The starting design is a 116-residue nanobody against a DUF1320 domain-containing protein from Candidatus Bathyarchaeota. All structures and binding effects described here come from prediction, and none has been measured.

Target sequence: MGYASLEMVKERLGLDPSDTSRDEVLQAKIASADAFIDNLLKPYVEVPLANPPQMVRDASADLAAALFEEDRLAGGGGSQDKIHVWRRRALEALEAYIRETFGGYYTSTESLKGGGVG

Starting nanobody: QVQLQESGGGLVQAGGSLRLSCAASGNTSSIIKMGWYRQAPGKEREFVAGIFRDITKYADSVKGRFTISRDNAKNTVYLQMNSLKPEDTAVYYCAAPVIEGASIYWGQGTQVTVSS

Residues are numbered sequentially along each chain, without an antibody scheme. The nanobody lays all three CDR loops across a largely helical surface. Its Phe52, in CDR2, sits among the target's Leu40, Leu91, Leu94, Glu95 and Ile98, while neighbouring Arg53 forms a salt bridge with that glutamate. From CDR3, Ile99 reaches the target's Phe36, Leu63, Leu67 and Arg87. CDR1 meets the target around Phe36 and Asn39, and framework Phe47 rests on the target's Pro43.

## Candidate 1: position 101

Gly101Ser, in CDR3, comes out behind the starting design in the prediction. Glycine only grazes the target's Ser32, and serine only grazes its Leu67. The new side chain gains little, and may restrict a loop that benefits from glycine's flexibility.

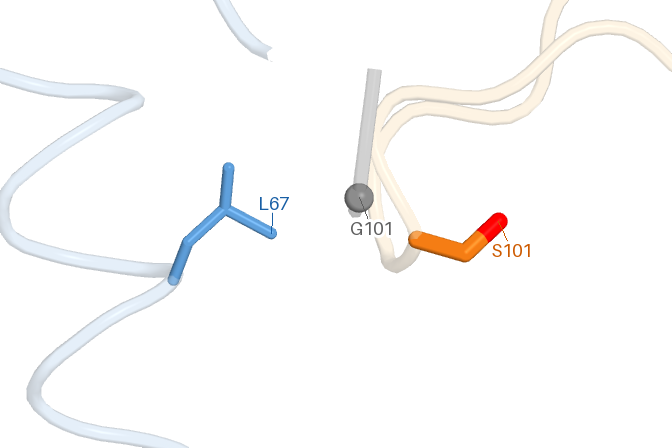
Gly101Ser near the target's Leu67, with the old residue in gray, the new in orange and the target in blue. Only one of the repeated predictions is pictured each time, with dashes for its possible hydrogen bonds; the description keeps to bonds found in a majority of the models.

## Candidate 2: positions 32 and 102

With Ile32Val + Ala102Leu, computed binding goes up sharply. In CDR1, valine keeps isoleucine's contacts with the target's Phe36 and Leu91. In CDR3, alanine hardly reaches the target, whereas leucine nestles against its Ala33, Phe36, Leu63 and Leu67. Covering that hydrophobic patch is a plausible explanation, though neither change is tested alone and the binder's Asp54 also gains a salt bridge to the target's Arg99. This pair becomes the baseline, the design that subsequent changes build on.

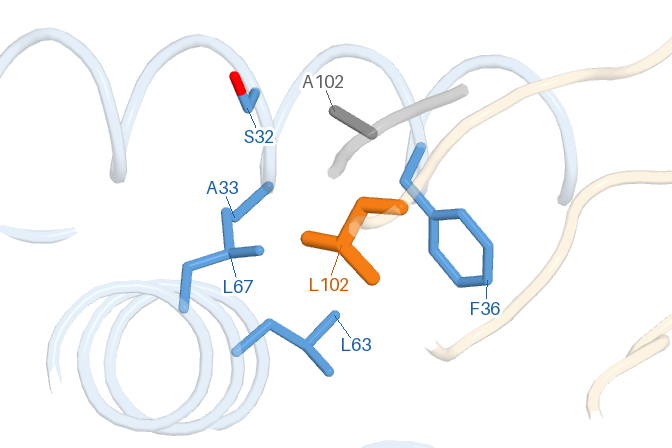
Ala102Leu beside the target's Ala33, Phe36, Leu63 and Leu67.

## Candidate 3: position 55

Ile55Met, in CDR2, scores level with the baseline. Isoleucine lies against the target's Arg99 and Gly104, and the longer methionine against its Ile98, Arg99 and Tyr106. Either hydrophobic side chain seems to serve, and isoleucine stays.

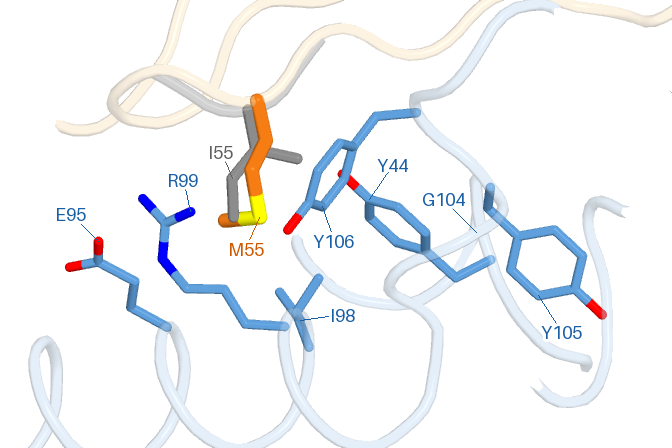
Ile55Met near the target's Ile98, Arg99 and Tyr106.

## Candidate 4: positions 33 and 53

Lys33Arg + Arg53Ser leaves computed binding about the same. In CDR1, arginine keeps lysine's hydrogen bond to the backbone of the target's Asn39 and adds another to that residue. In CDR2, serine swaps the salt bridge with the target's Glu95 for a hydrogen bond. A gain and a loss may cancel here, and neither change is kept.

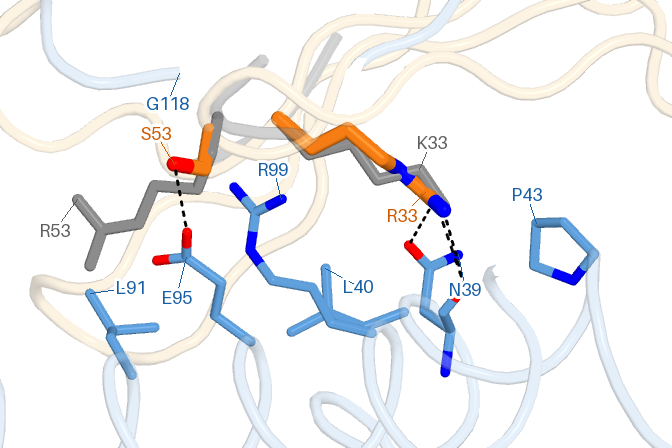
Lys33Arg + Arg53Ser with the target's Asn39, Leu40 and Glu95.

## Candidate 5: position 101

Gly101His is predicted to bind more weakly. Histidine makes a hydrogen bond to the target's Glu70, which glycine only skirts. Since serine also falls behind, this stretch of CDR3 may be better off without a side chain, even one that finds a partner.

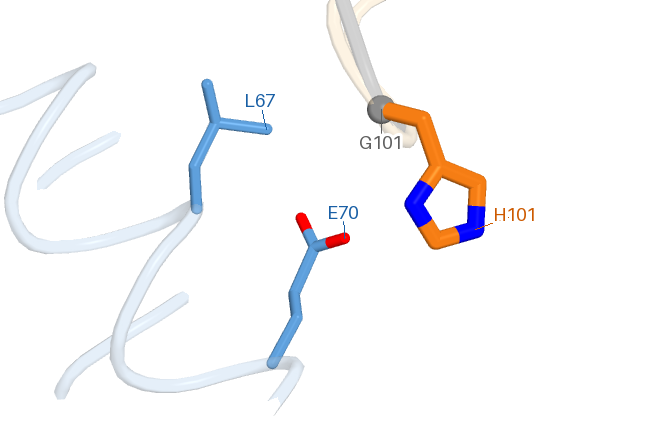
Gly101His beside the target's Leu67 and Glu70.

## Candidate 6: position 53

Arg53Lys scores below the baseline. Lysine still lies against the target's Glu95, but the salt bridge is gone. Positive charge alone appears insufficient, perhaps because arginine's longer reach and broad guanidinium group meet the carboxylate more readily.

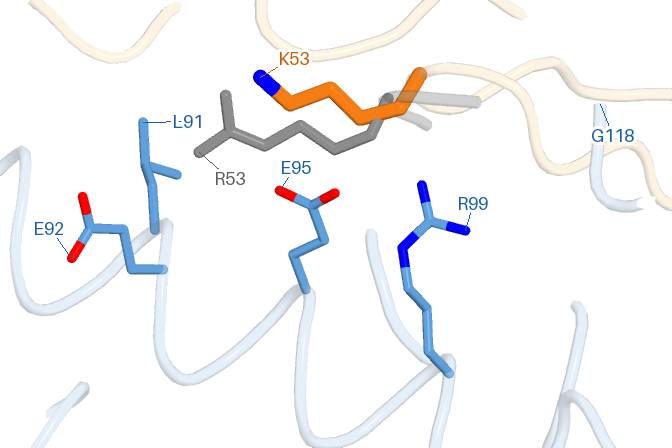
Arg53Lys near the target's Glu95 and Arg99.

## Candidate 7: position 56

With Thr56Ser, in CDR2, the modelled interface deteriorates. Both residues merely brush the target around Tyr106 and Thr107, so their contacts do not explain the result. The pose shifts, hinting that threonine's branched side chain helps shape the loop.

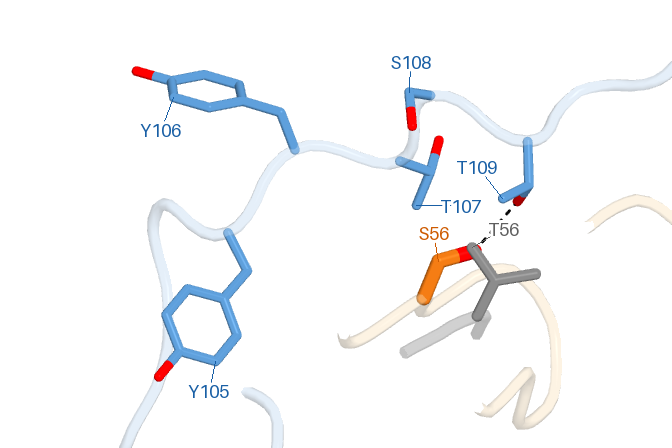
Thr56Ser near the target's Tyr105, Tyr106 and Thr107.

## Candidate 8: positions 53 and 102

Arg53Ile + Leu102Ile comes out far behind in the prediction. The model cannot place this binder reliably, so its new contacts are unknown. Isoleucine cannot reproduce arginine's salt bridge to the target's Glu95, and may fit the patch around the target's Phe36 less well than leucine, but the two effects cannot be separated.

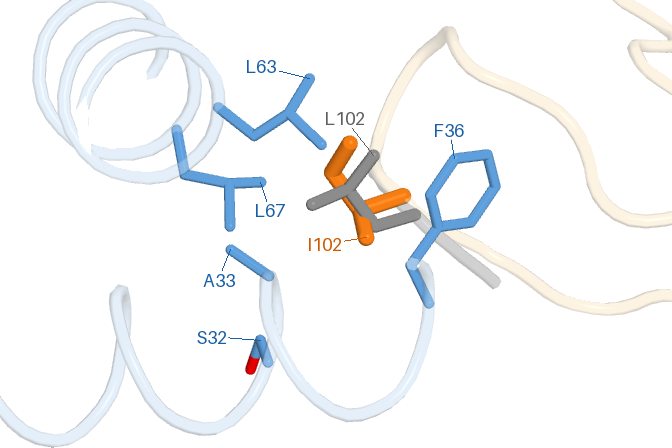
Leu102Ile with the target's Ala33, Phe36, Leu63 and Leu67.

## Candidate 9: position 99

Computed binding goes down with Ile99Thr. In the baseline, this CDR3 isoleucine touches the target's Phe36, Arg87 and Leu91, while threonine retains only Arg87. A smaller, more polar side chain probably leaves the two hydrophobic residues less well covered.

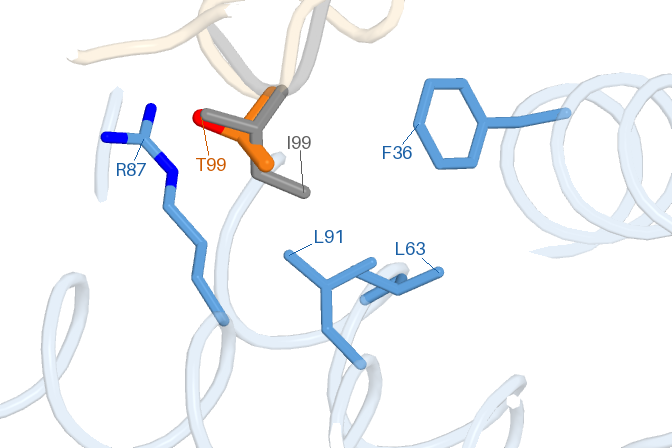
Ile99Thr among the target's Phe36, Arg87 and Leu91.

## Candidate 10: positions 57 and 102

Lys57Leu + Leu102Ile is predicted to bind much more weakly. In CDR2, leucine keeps lysine's contacts with the target's Pro43 and Tyr44. Isoleucine at 102 holds the target's Phe36 and Leu67 but loses Ala33 and Leu63, and the pose shifts. Both candidates carrying Leu102Ile fare badly, suggesting that branching next to the backbone suits this patch poorly, although each includes a second change.

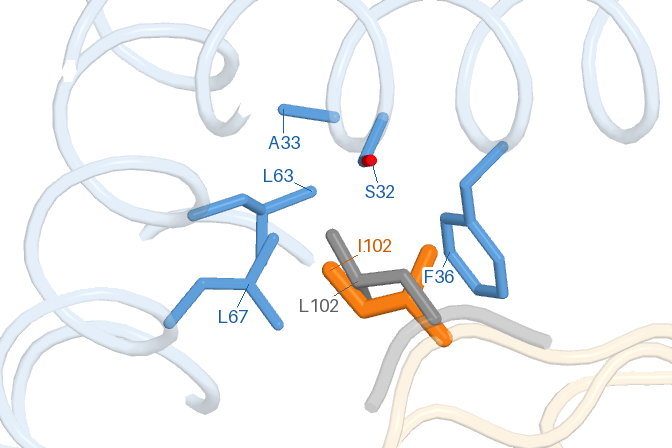
Leu102Ile against the target's Phe36 and Leu67, with Ala33 and Leu63 nearby.

## Candidate 11: position 53

Arg53Thr falls behind in the prediction. Threonine hydrogen-bonds to the target's Glu95 and Arg99, but the salt bridge disappears and the binder's Phe52 loses touch with the target's Leu40. These neutral hydrogen bonds seem not to repay the losses.

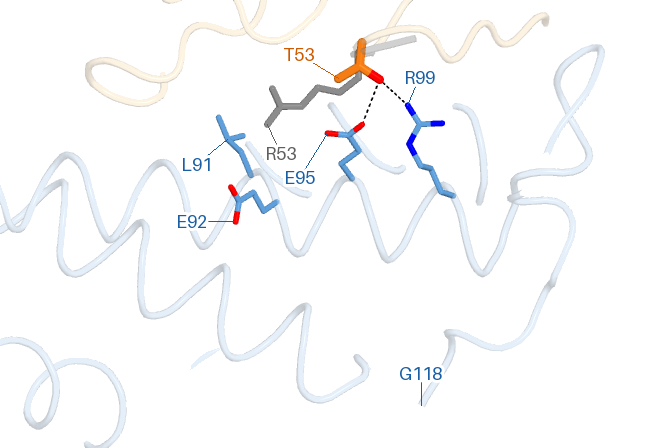
Arg53Thr beside the target's Glu95 and Arg99.

## Candidate 12: positions 52 and 98

Under Phe52Leu + Val98Ser, the modelled interface deteriorates badly. Phenylalanine spans the target's Leu40, Glu95 and Ile98, whereas leucine reaches only Glu95. At CDR3 position 98, valine and serine alike sit almost clear of the target's Phe36. Losing the aromatic ring is the more visible cost, though serine could also unsettle its loop.

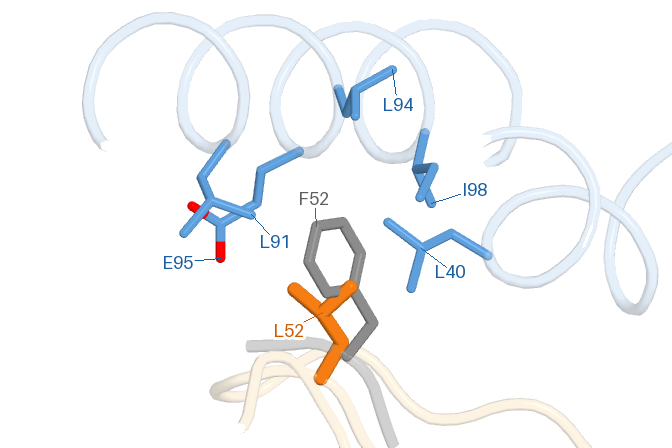
Phe52Leu among the target's Leu40, Glu95 and Ile98.

## Candidate 13: position 52

Phe52Tyr scores below the baseline. Tyrosine keeps the contacts with the target's Glu95 and Ile98 but loses Leu40. Its hydroxyl gains no hydrogen bond to the target and may be awkward in this mostly hydrophobic site.

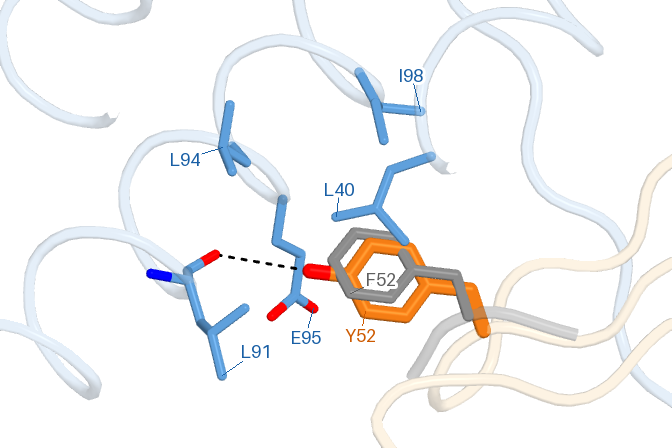
Phe52Tyr among the target's Leu40, Glu95 and Ile98.

## Candidate 14: position 33

Lys33Gln makes no real difference to computed binding. Glutamine stays against the target's Leu40 but gives up the hydrogen bond to its Asn39 backbone, while the binder's Tyr37 picks up the target's Lys42. That bond looks dispensable, or is compensated for, and the baseline keeps lysine.

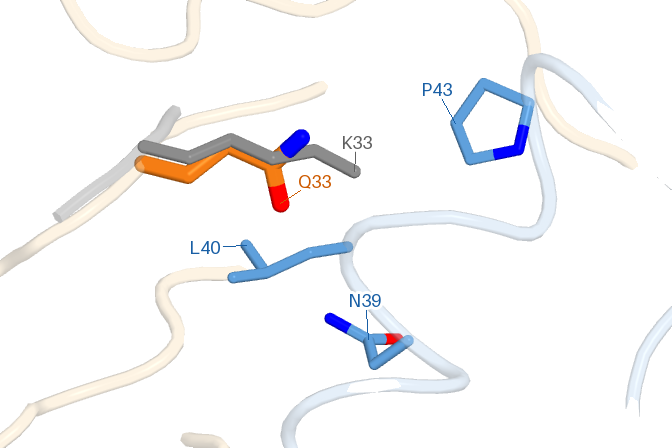
Lys33Gln near the target's Asn39 and Leu40.

## Candidate 15: positions 33 and 104

Lys33Arg + Ile104Glu comes out ahead in the prediction. Arginine again adds a hydrogen bond to the target's Asn39, and in CDR3 glutamate replaces isoleucine's nonpolar contact with a hydrogen bond to the same residue. Asparagine's amide can both donate and accept, so polar partners plausibly suit it. Neither change is isolated, and both enter the baseline.

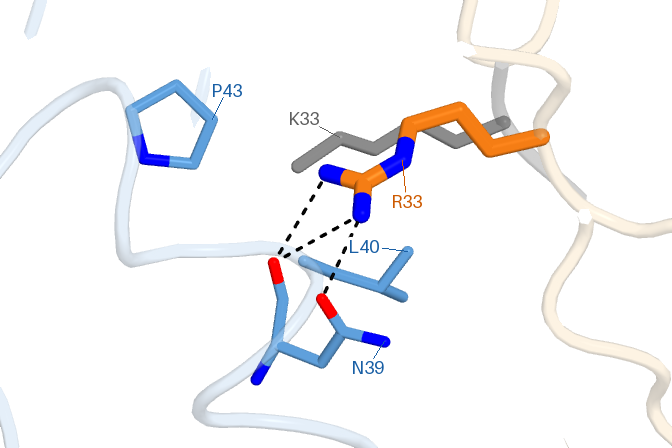
Lys33Arg beside the target's Asn39 and Leu40.

## Candidate 16: positions 54 and 55

Asp54Ser + Ile55Thr scores far below the new baseline, and the model finds no trustworthy placement for it. Before the change, Asp54 only skims the target's Glu95 and Arg99, while Ile55 rests on its Ile98 and Arg99. Lost hydrophobic bulk or an altered CDR2 shape could be responsible.

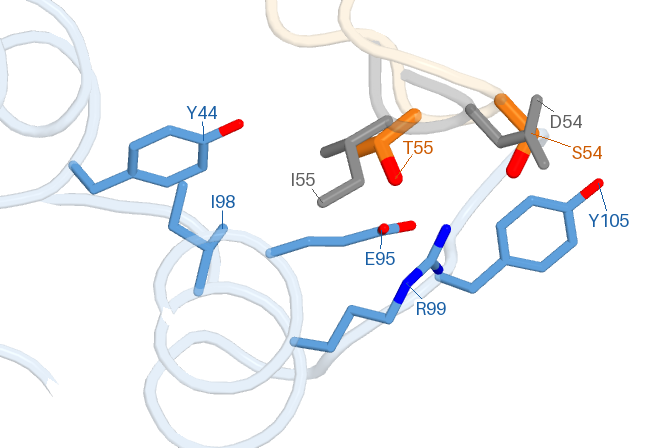
Asp54Ser + Ile55Thr laid onto the baseline's pose, near the target's Glu95, Ile98 and Arg99.

## Candidate 17: positions 53 and 99

For Arg53Pro + Ile99Val, computed binding goes down. Proline touches the target's Glu95, Ile98 and Arg99 but forms no salt bridge, and the shorter valine loses the target's Phe36. The binder's Phe52 and Ile55 gain backbone hydrogen bonds to the target's Tyr44, apparently too little to compensate.

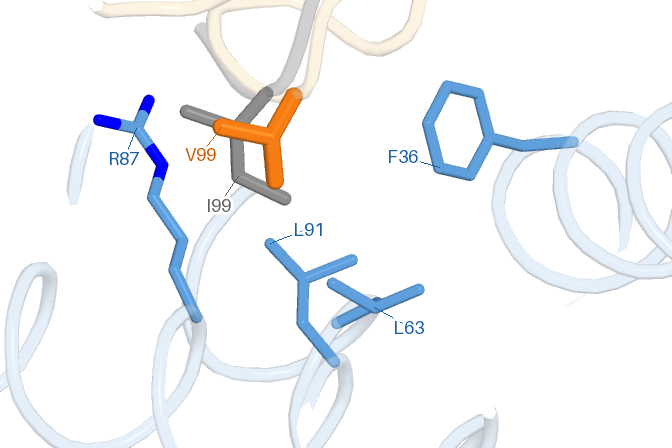
Ile99Val near the target's Phe36, Arg87 and Leu91.

## Candidate 18: position 97

Pro97Ala, in CDR3, is predicted to bind more tightly. Both residues touch the target's Phe36, so the local contact does not explain the gain. Elsewhere, the binder's Phe52 picks up the target's Leu91 and Ile55 its Glu95, while Val32 loses its Leu40. Removing proline's rigid ring may let the binder settle more comfortably. Alanine joins the baseline.

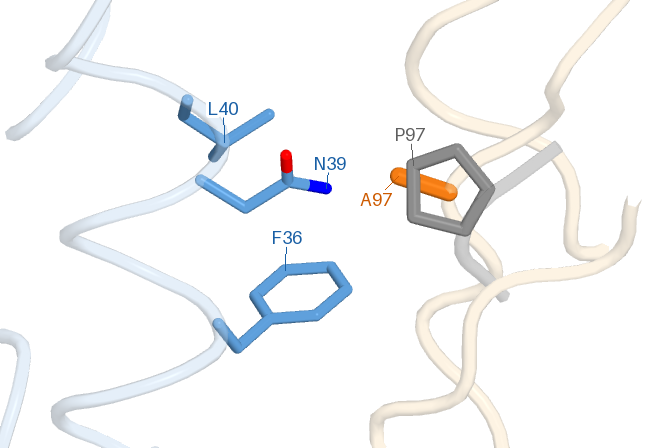
Pro97Ala beside the target's Phe36.

## Candidate 19: positions 98 and 99

With Val98Ile + Ile99Asp, the modelled interface deteriorates. The binder's position 98 remains marginal to the target's Phe36. Aspartate gains a salt bridge and a backbone hydrogen bond with the target's Arg87, but loses Phe36 and Leu91. As with threonine, hydrophobic coverage appears to matter more here than polarity, and the baseline stands.

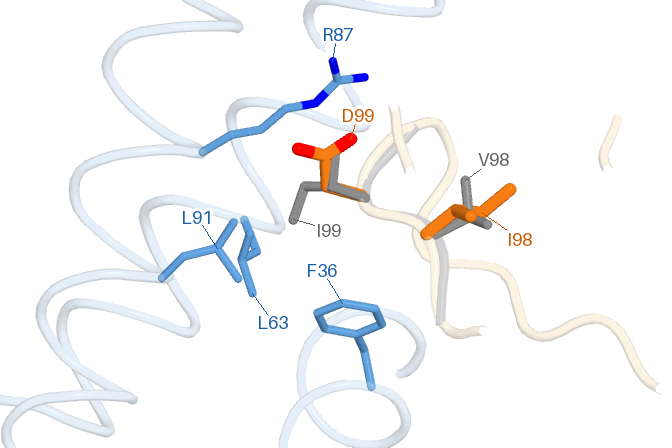
Val98Ile + Ile99Asp near the target's Phe36, Arg87 and Leu91.

## What this target wants

The best design is candidate 18, carrying Ile32Val + Lys33Arg + Pro97Ala + Ala102Leu + Ile104Glu. It is predicted to bind far more tightly than the start, with a confidently modelled interface.

Final nanobody: QVQLQESGGGLVQAGGSLRLSCAASGNTSSIVRMGWYRQAPGKEREFVAGIFRDITKYADSVKGRFTISRDNAKNTVYLQMNSLKPEDTAVYYCAAAVIEGLSEYWGQGTQVTVSS

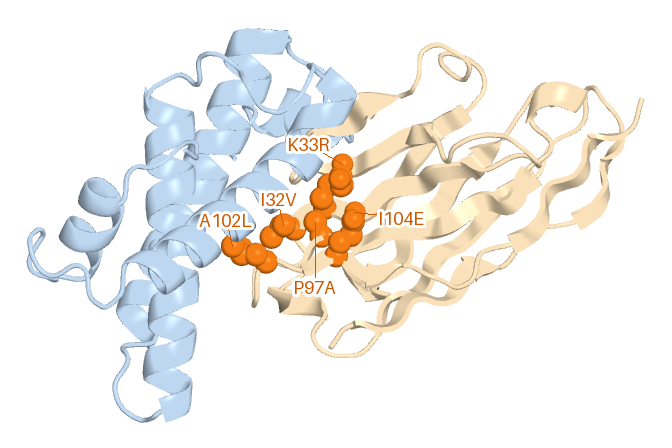
The final complex, with the target in pale blue, the binder in pale orange and the changed side chains as orange spheres.

The predictions favor well-fitted hydrophobic side chains on two neighbouring patches. On one, the binder's Leu102 and Ile99 share the target's Phe36, with Leu102 extending to Ala33, Leu63 and Leu67, and Ile99 to Arg87 and Leu91. On the other, the binder's Phe52 meets the target's Leu40, Leu91, Leu94 and Ile98, supported by isoleucine or methionine at 55.

Around these patches, the predictions favor the binder's Arg53 for a salt bridge to the target's Glu95, and the pair Arg33 and Glu104 for hydrogen bonds to its Asn39. Within the binder's loops they prefer alanine to proline at 97, threonine to serine at 56, and glycine at 101, whose backbone ends up hydrogen-bonded to the target's Glu70.

They discourage smaller or polar residues at binder position 99, tyrosine at 52, and lysine or threonine at 53. Leucine at 52, isoleucine at 102 and the Ser54 and Thr55 pair also look best avoided, though that evidence comes from combined changes. A new polar bond alone does not assure a predicted gain, especially when it costs hydrophobic contact.